# Interface substitutions in a nanobody against a DUF1064 domain-containing protein

Target, DUF1064 domain-containing protein from Pseudomonadota, numbered sequentially: MAGFSRNSVEGKAASGRLALGRLKTGERNKTEQQYEAMLEDMRIAGDVLWYRFEGVKLRLADNTFYTPDFAVMLATGLMEMHEVKGFWQDDARVKIKVAAELYPFRFIAAVPRKKKDGGGWHVEVFE

Starting nanobody (VHH), numbered sequentially: EVQLVESGGGVVQPGGSLRLSCVASRITIRHSLMAWYRQTPGNQRDWLATIRSPSLLGYADSVKGRFTVSRDNAKNTVYLQMNSLRPEDTALYYCRDYDTGYWGQGTLVTVSS

All structures and binding outcomes described here are computed, not measured, and only experiments could confirm them.

## CDR2 along the target's Trp121–Val123 strand

The first variant, Leu56Ile + Tyr59Gln, was predicted to bind far more weakly than the starting design, which remained the running best. Both residues sit in the binder's CDR2. Leu56 had packed against the target's Met38, Trp121 and Val123, while the backbone of Tyr59 had hydrogen-bonded to His122. The model could not place the variant reliably, so its contacts do not explain the loss, and the two substitutions cannot be separated.

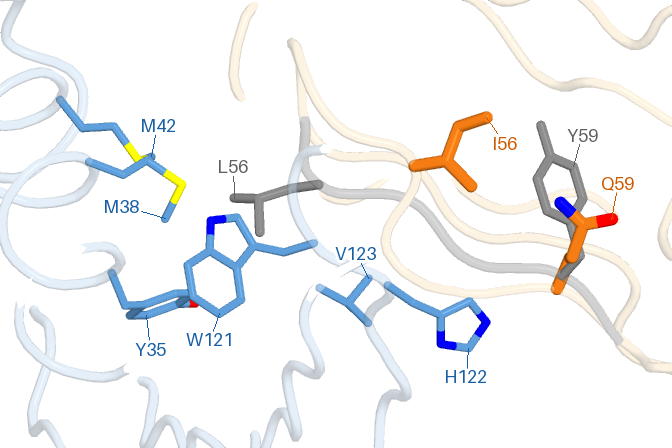
Close-up of Leu56Ile and Tyr59Gln, with old side chains gray, new ones orange and target residues including Met38, Trp121, His122 and Val123 blue, the variant laid onto the earlier design's pose. Here and below, any dashes link polar atoms that lie close in one sampled model; a bond that most other predictions lack is treated as absent in the text.

With Leu33Arg + Leu57Val, predicted affinity decreased sharply, and the running best was kept. Leu33, in CDR1, had packed on the target's Arg106. Leu57, in CDR2, had packed on Arg113 and paired through its backbone with Trp121 and Val123. No dependable arrangement was modelled for the variant. Placing a positive arginine near the target's Arg106 may have been unfavorable, but the pair does not show how much either substitution contributed.

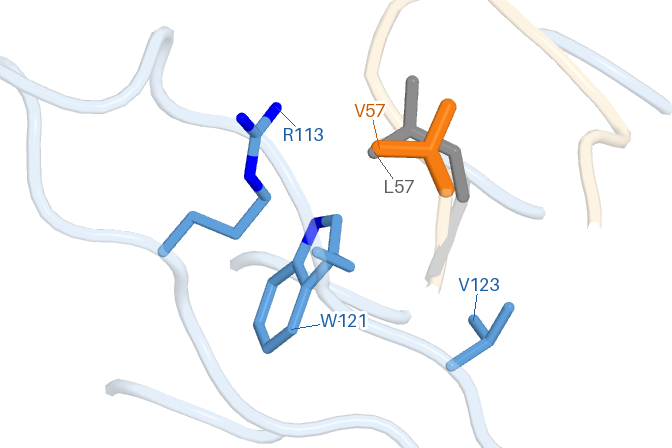
Close-up of Leu57Val beside target residues Arg113, Trp121 and Val123, the variant laid onto the earlier design's pose.

Tyr59His was tested alone, and its predicted binding was about the same as that of the running best, which was not replaced. His59 kept the backbone hydrogen bond to the target's His122. Elsewhere, the binder's Lys64 gained a salt bridge with Asp117, while Leu33 lost its packing on Arg106. The near-neutral result probably reflects the fact that the contact at position 59 is made by the backbone, which both residues can supply.

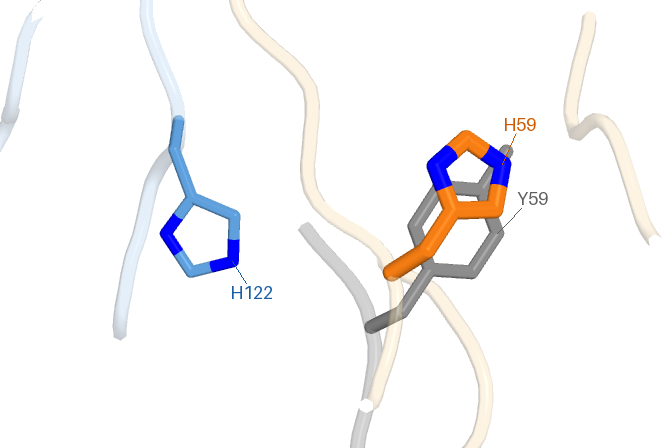
Close-up of Tyr59His and the target's His122.

The variant Arg52Phe + Leu57Ile underperformed the running best by a wide margin in silico and was not carried forward. Arg52, in CDR2, had formed a salt bridge with the target's Glu80 and packed on Leu74, although it also lay close to the like-charged Arg106. Leu57 had its packing on Arg113 and its backbone pairing with the Trp121–Val123 strand. Phenylalanine cannot replace the charge of Arg52, which may have contributed. The modelled pose was too uncertain to show what became of either site.

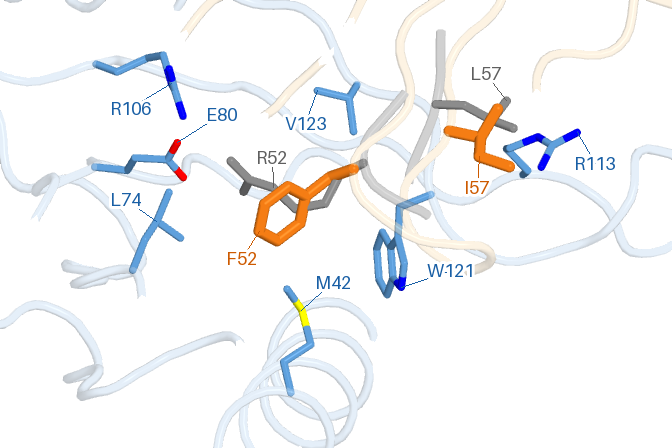
Close-up of Arg52Phe and Leu57Ile, with target residues including Leu74, Glu80, Arg106, Arg113, Trp121 and Val123.

## The CDR3 aspartate and the charged edges

For Asp99Arg, the predicted effect was negative, and the running best stood. Asp99 lies in CDR3, where its negative side chain had formed a salt bridge with the target's Arg106. In the variant the binder adopted a different pose: Arg99 packed on Asp62 and hydrogen-bonded through its backbone to Asn63. Reversing the charge removed the attraction to Arg106 and would be expected to replace it with repulsion, a plausible reason for the shift.

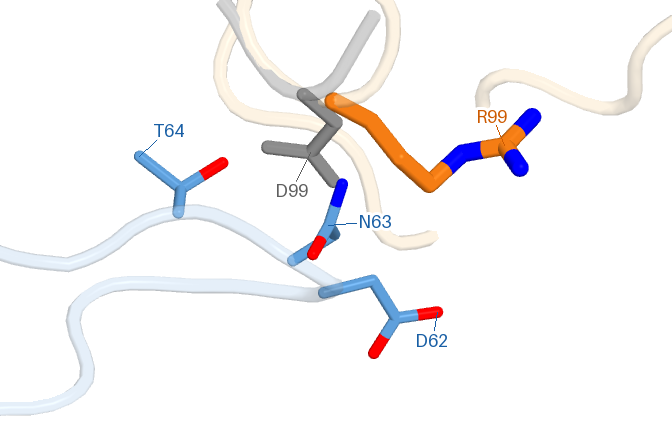
Close-up of Asp99Arg near target residues Asp62, Asn63 and Thr64, the old binder laid onto the new pose.

Arg52Leu + Ser55Lys came next, and it was predicted to bind more weakly than the running best, which stayed in place. Both positions are in CDR2. The starting Arg52 had paired with the target's Glu80 and packed on Leu74; Ser55 had shared a backbone-to-backbone hydrogen bond with Trp121. Leucine cannot form a salt bridge with Glu80, so the lost charge may have mattered. Neither new residue could be placed with confidence, however, and the effect of Ser55Lys remains unresolved.

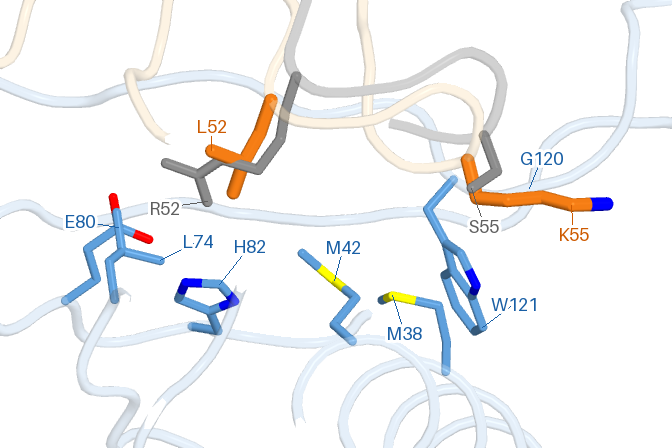
Close-up of Arg52Leu and Ser55Lys, with target residues including Leu74, Glu80, Gly120 and Trp121.

Predicted affinity decreased with Leu57Glu + Arg96Tyr, leaving the running best unchanged. Leu57 had packed on the target's Arg113 while its backbone paired with Trp121 and Val123. At the other edge of the interface, the CDR3 residue Arg96 had formed a salt bridge with Glu127. Tyrosine carries no positive charge with which to preserve that pairing, a possible part of the loss. Because the variant lacked a trustworthy pose, the share due to each substitution is unknown.

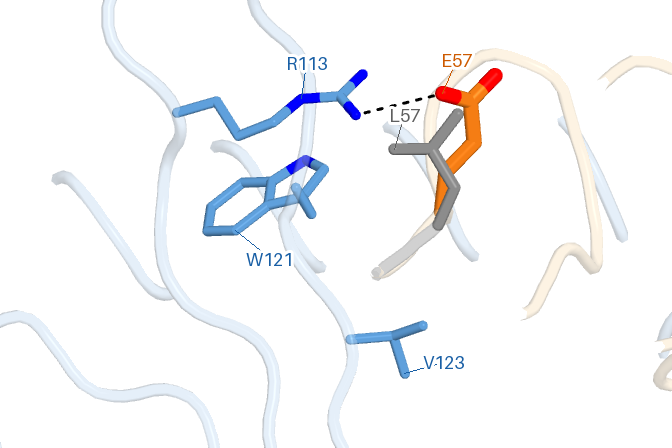
Close-up of Leu57Glu beside target residues Arg113, Trp121 and Val123.

The variant Leu33Arg + Asp99Thr fared far worse than the running best in predicted binding and was set aside. These residues, one in CDR1 and one in CDR3, had both engaged the target's Arg106: Leu33 by packing and Asp99 by a salt bridge. The variant put a positive side chain near Arg106 while removing a negative one, so less favorable electrostatics are a reasonable inference. Its contacts were not resolved, and the two contributions cannot be divided.

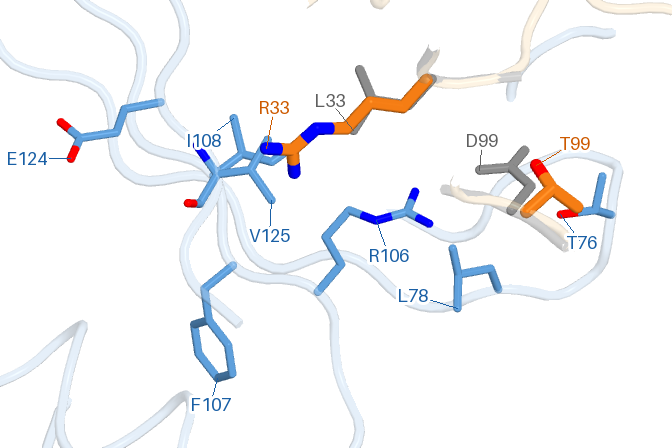
Close-up of Leu33Arg and Asp99Thr, with target residues including Arg106, Ile108 and Val125, the variant laid onto the earlier design's pose.

## The centre of CDR2

Leu56Tyr outperformed the running best by a large margin in silico and became the new running best. Leu56 had packed on the target's Met38, Trp121 and Val123. Tyr56 retained all three contacts, added packing on the helix residue Tyr35 and formed a hydrogen bond to it. There were costs elsewhere: the binder's Arg30 lost its salt bridge with Asp47, and Arg52 lost its packing on Leu74. The larger aromatic side chain, which also brings a polar hydroxyl, probably suited this mixed surface better than leucine did.

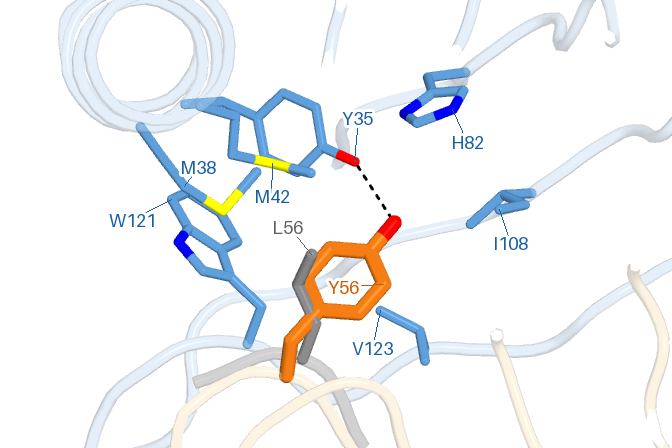
Close-up of Leu56Tyr, with target residues including Tyr35, Met38, Trp121 and Val123.

In the variant Gly58Phe, predicted binding was far weaker, so the Tyr56 design remained the running best. Gly58 is a CDR2 residue that had made only slight contact with the target's His122 and Val123. No convincing pose was obtained for Phe58. Since glycine has no bulky side chain and phenylalanine has a large one, crowding is a likely explanation, though the model did not show it directly.

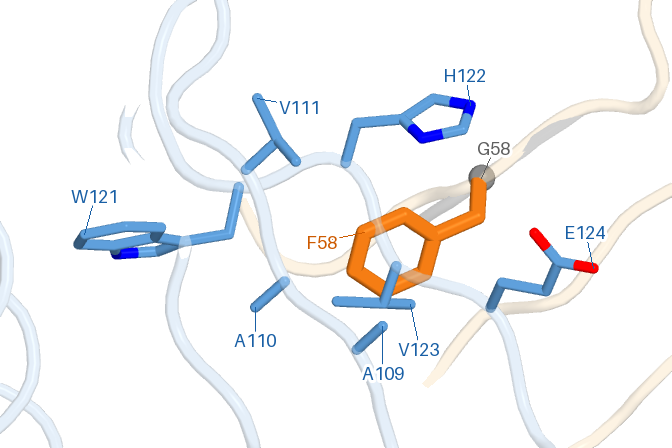
Close-up of Gly58Phe, with target residues including Trp121, His122 and Val123, the variant laid onto the earlier design's pose.

Next, Arg52Tyr was tried on its own, and predicted affinity decreased; the running best did not change. Arg52 had held a salt bridge with the target's Glu80. Tyr52 instead packed on Met42 and Asp47 and hydrogen-bonded to Asp47. It therefore gained new contacts yet gave up the charge pairing, which suggests that the positive charge opposite Glu80 was worth more in the prediction than the tyrosine's replacements.

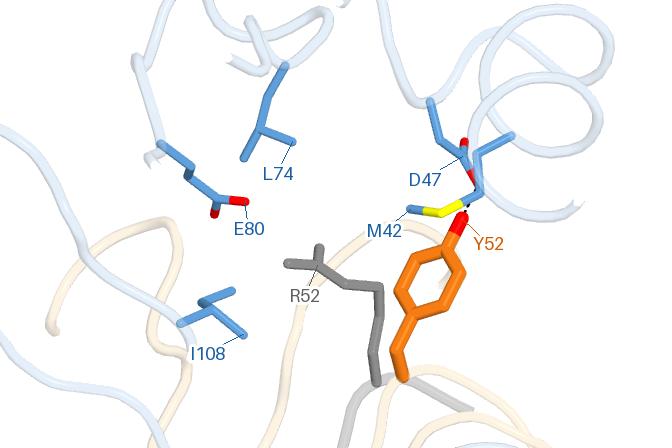
Close-up of Arg52Tyr, with target residues including Met42, Asp47 and Glu80.

## CDR1 and the neighboring CDR2 loop

The variant Leu33Phe + Ser55His was predicted to bind more strongly than the running best, and both substitutions were carried forward. Leu33 had by then made only light contact with the target's Arg106, Ile108 and Val125. Phe33 packed on all three and on Val123. In CDR2, His55 preserved the backbone pairing with Trp121 and added a side-chain hydrogen bond to the backbone of Gly118. Greater aromatic surface at position 33 may have helped, but the gain belongs to the pair as tested.

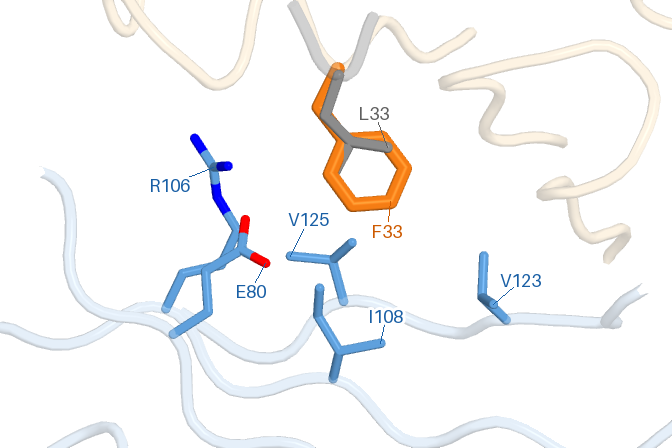
Close-up of Leu33Phe, with target residues including Arg106, Ile108, Val123 and Val125.

Phe33Arg + Tyr56Ala underperformed by a wide margin in silico and left the running best untouched. Phe33 had covered the target's Arg106, Ile108, Val123 and Val125. Tyr56 had packed on Tyr35, Met38, Trp121 and Val123, with a hydrogen bond to Tyr35. Replacing two aromatic side chains with a charged one and a very small one probably removed much of this nonpolar contact. The uncertain pose offers no way to apportion the loss.

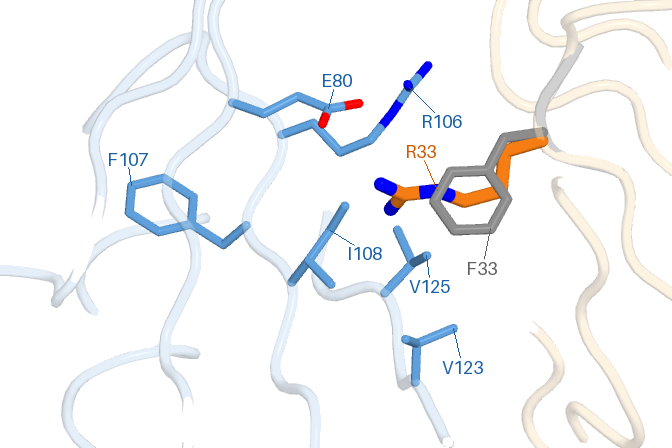
Close-up of Phe33Arg, with target residues including Arg106, Ile108, Val123 and Val125, the variant laid onto the earlier design's pose.

For His31Ile, the predicted effect was positive, and the substitution entered the running best. In the preceding design, the CDR1 residue His31 had made no lasting contact with the target. Ile31 packed on Asp47 and Leu74. A nonpolar side chain beside Leu74 is a sensible match, and because this was a single substitution, the predicted improvement can be assigned to it.

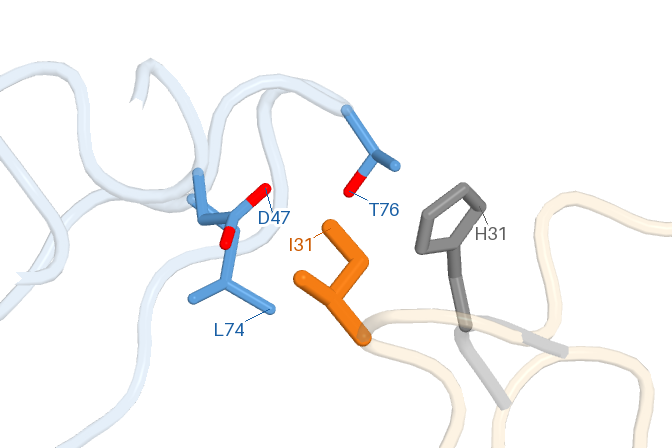
Close-up of His31Ile, with target residues Asp47, Leu74 and Thr76.

With His55Val + Leu57Val, predicted binding was much weaker, and neither substitution was kept. Val55 retained the backbone pairing with the target's Trp121 and packed on Gly120, but lost the side-chain hydrogen bond to the backbone of Gly118. Val57 kept every listed contact of Leu57: packing on Arg113 and backbone bonds with Trp121 and Val123. Arg52 even regained packing on Leu74. The lost polar contact at position 55 may have contributed, but the contacts do not account for so large a decrease.

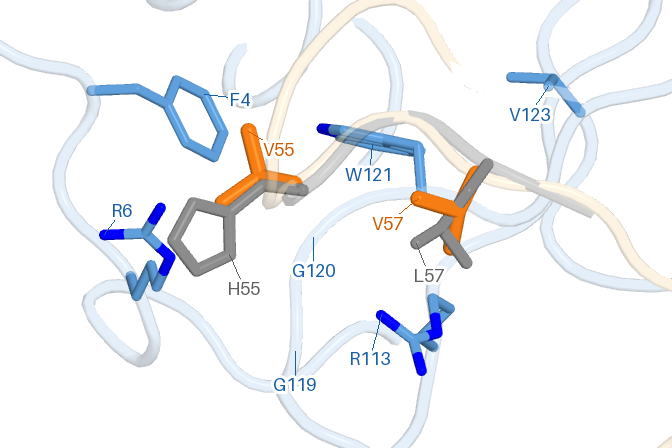
Close-up of His55Val and Leu57Val, with target residues including Arg113, Gly120, Trp121 and Val123.

The single substitution Arg30Glu produced a large decrease in predicted affinity, and the running best was retained. Arg30, in CDR1, had formed a salt bridge with the target's Asp47. Glu30 made no stable contact with the target. Two negative side chains would be expected to repel each other here, which fits the loss of the pairing.

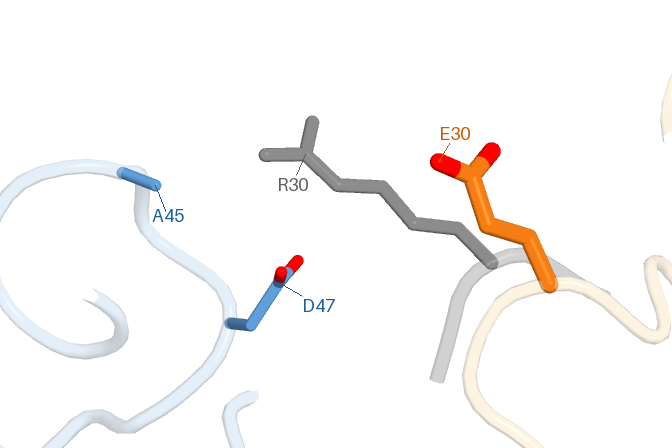
Close-up of Arg30Glu, with target residues Ala45 and Asp47.

## Charged ends, CDR3 and the CDR2 glycine

Arg30Lys + Tyr98Met outperformed the running best in silico, and both substitutions were adopted. Lys30 maintained the salt bridge with the target's Asp47. In CDR3, Tyr98 had packed on Val125 and Glu127; Met98 kept the packing on Val125, lost that on Glu127 and formed a backbone hydrogen bond to Arg106. Lysine's positive charge explains why the Asp47 pairing could persist, but the source of the improvement within this pair is not isolated.

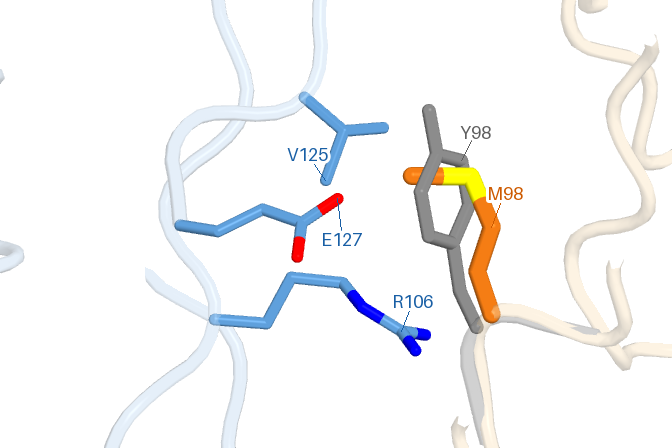
Close-up of Tyr98Met, with target residues Arg106, Val125 and Glu127.

The variant Arg52Tyr + Gly58Thr was predicted to bind far more weakly, and the running best was unchanged. Arg52 had been paired with the target's Glu80 while lying near Arg106; Gly58 had only grazed His122 and Val123. Tyrosine again removed the positive charge facing Glu80, a likely contributor. The modelled interface was not reliable enough to reveal what Thr58 added to the loss.

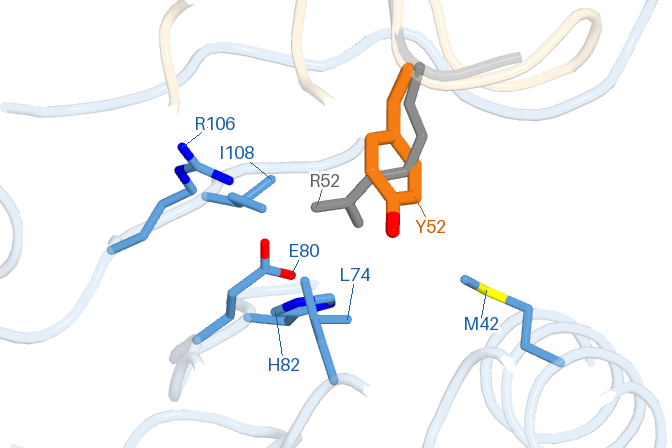
Close-up of Arg52Tyr, with target residues including Leu74, Glu80 and Arg106, the variant laid onto the earlier design's pose.

Gly58Thr + Arg96Gly also brought a large decrease in predicted affinity, so the running best again stood. Gly58 had sat lightly against the target's His122 and Val123, and Arg96 had formed a salt bridge with Glu127. Glycine has no side chain with which to maintain that charge pairing, so its loss may have weakened predicted binding. With no dependable pose, the effect of Thr58 could not be distinguished.

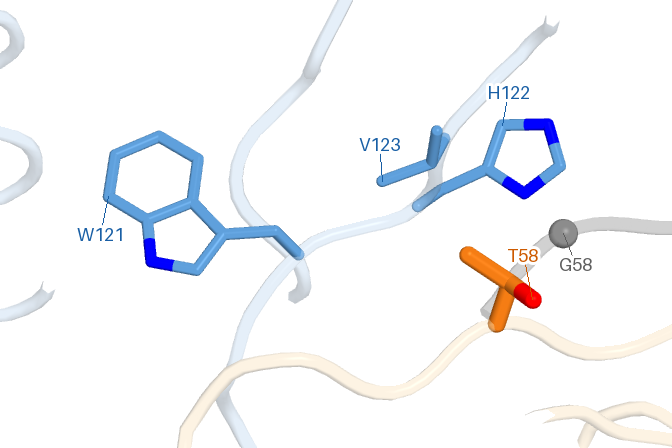
Close-up of Gly58Thr, with target residues Trp121, His122 and Val123.

## The best design and what this target favors

The best design overall was the one reached with Arg30Lys + Tyr98Met. Relative to the starting nanobody, it carried Arg30Lys, His31Ile, Leu33Phe, Ser55His, Leu56Tyr and Tyr98Met, and its predicted binding was far stronger.

Best nanobody: EVQLVESGGGVVQPGGSLRLSCVASRITIKISFMAWYRQTPGNQRDWLATIRSPHYLGYADSVKGRFTVSRDNAKNTVYLQMNSLRPEDTALYYCRDMDTGYWGQGTLVTVSS

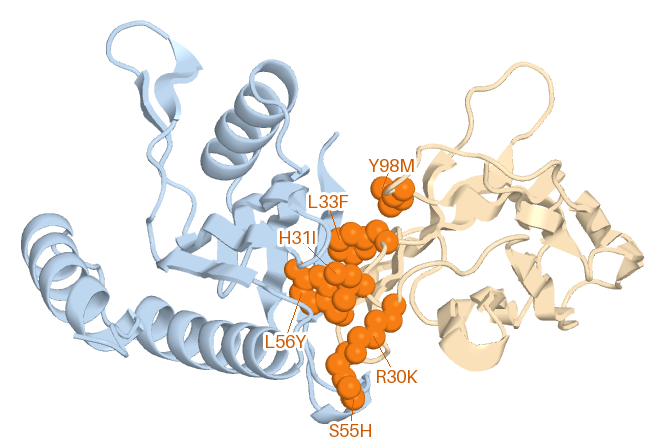
The whole final complex, with the target pale blue, the binder pale orange and the side chains that differ from the starting design shown as orange spheres.

The predictions favored an aromatic centre. At position 56, tyrosine was the clearest success, reaching the target's Tyr35, Met38, Trp121 and Val123; isoleucine and alanine appeared only in losing pairs. Phenylalanine at position 33 suited the surface around Arg106, Ile108, Val123 and Val125, although its gain came together with His55. Arginine at position 33 was best avoided, with the reservation that it was never tested alone. Isoleucine at position 31 was favored beside Leu74.

Around this centre, charges needed to match. A positive residue at position 30 suited Asp47, whereas glutamate there was strongly disfavored. Arg52 was worth keeping opposite Glu80, since even a tyrosine that found new contacts was predicted to be weaker. Asp99 was preferred opposite Arg106. Arg96 probably served a similar role opposite Glu127, but its replacements were tested only in pairs.

The CDR2 backbone called for restraint. Leu57 was best left alone: valine, isoleucine and glutamate all appeared in losing variants, though always with a partner. Gly58 should stay small, as phenylalanine was strongly disfavored and threonine occurred only in losing pairs. Position 59 tolerated histidine, consistent with its backbone contact, but glutamine remains unresolved. Histidine at 55 and methionine at 98 were compatible with the best design, without proof that either improved it independently.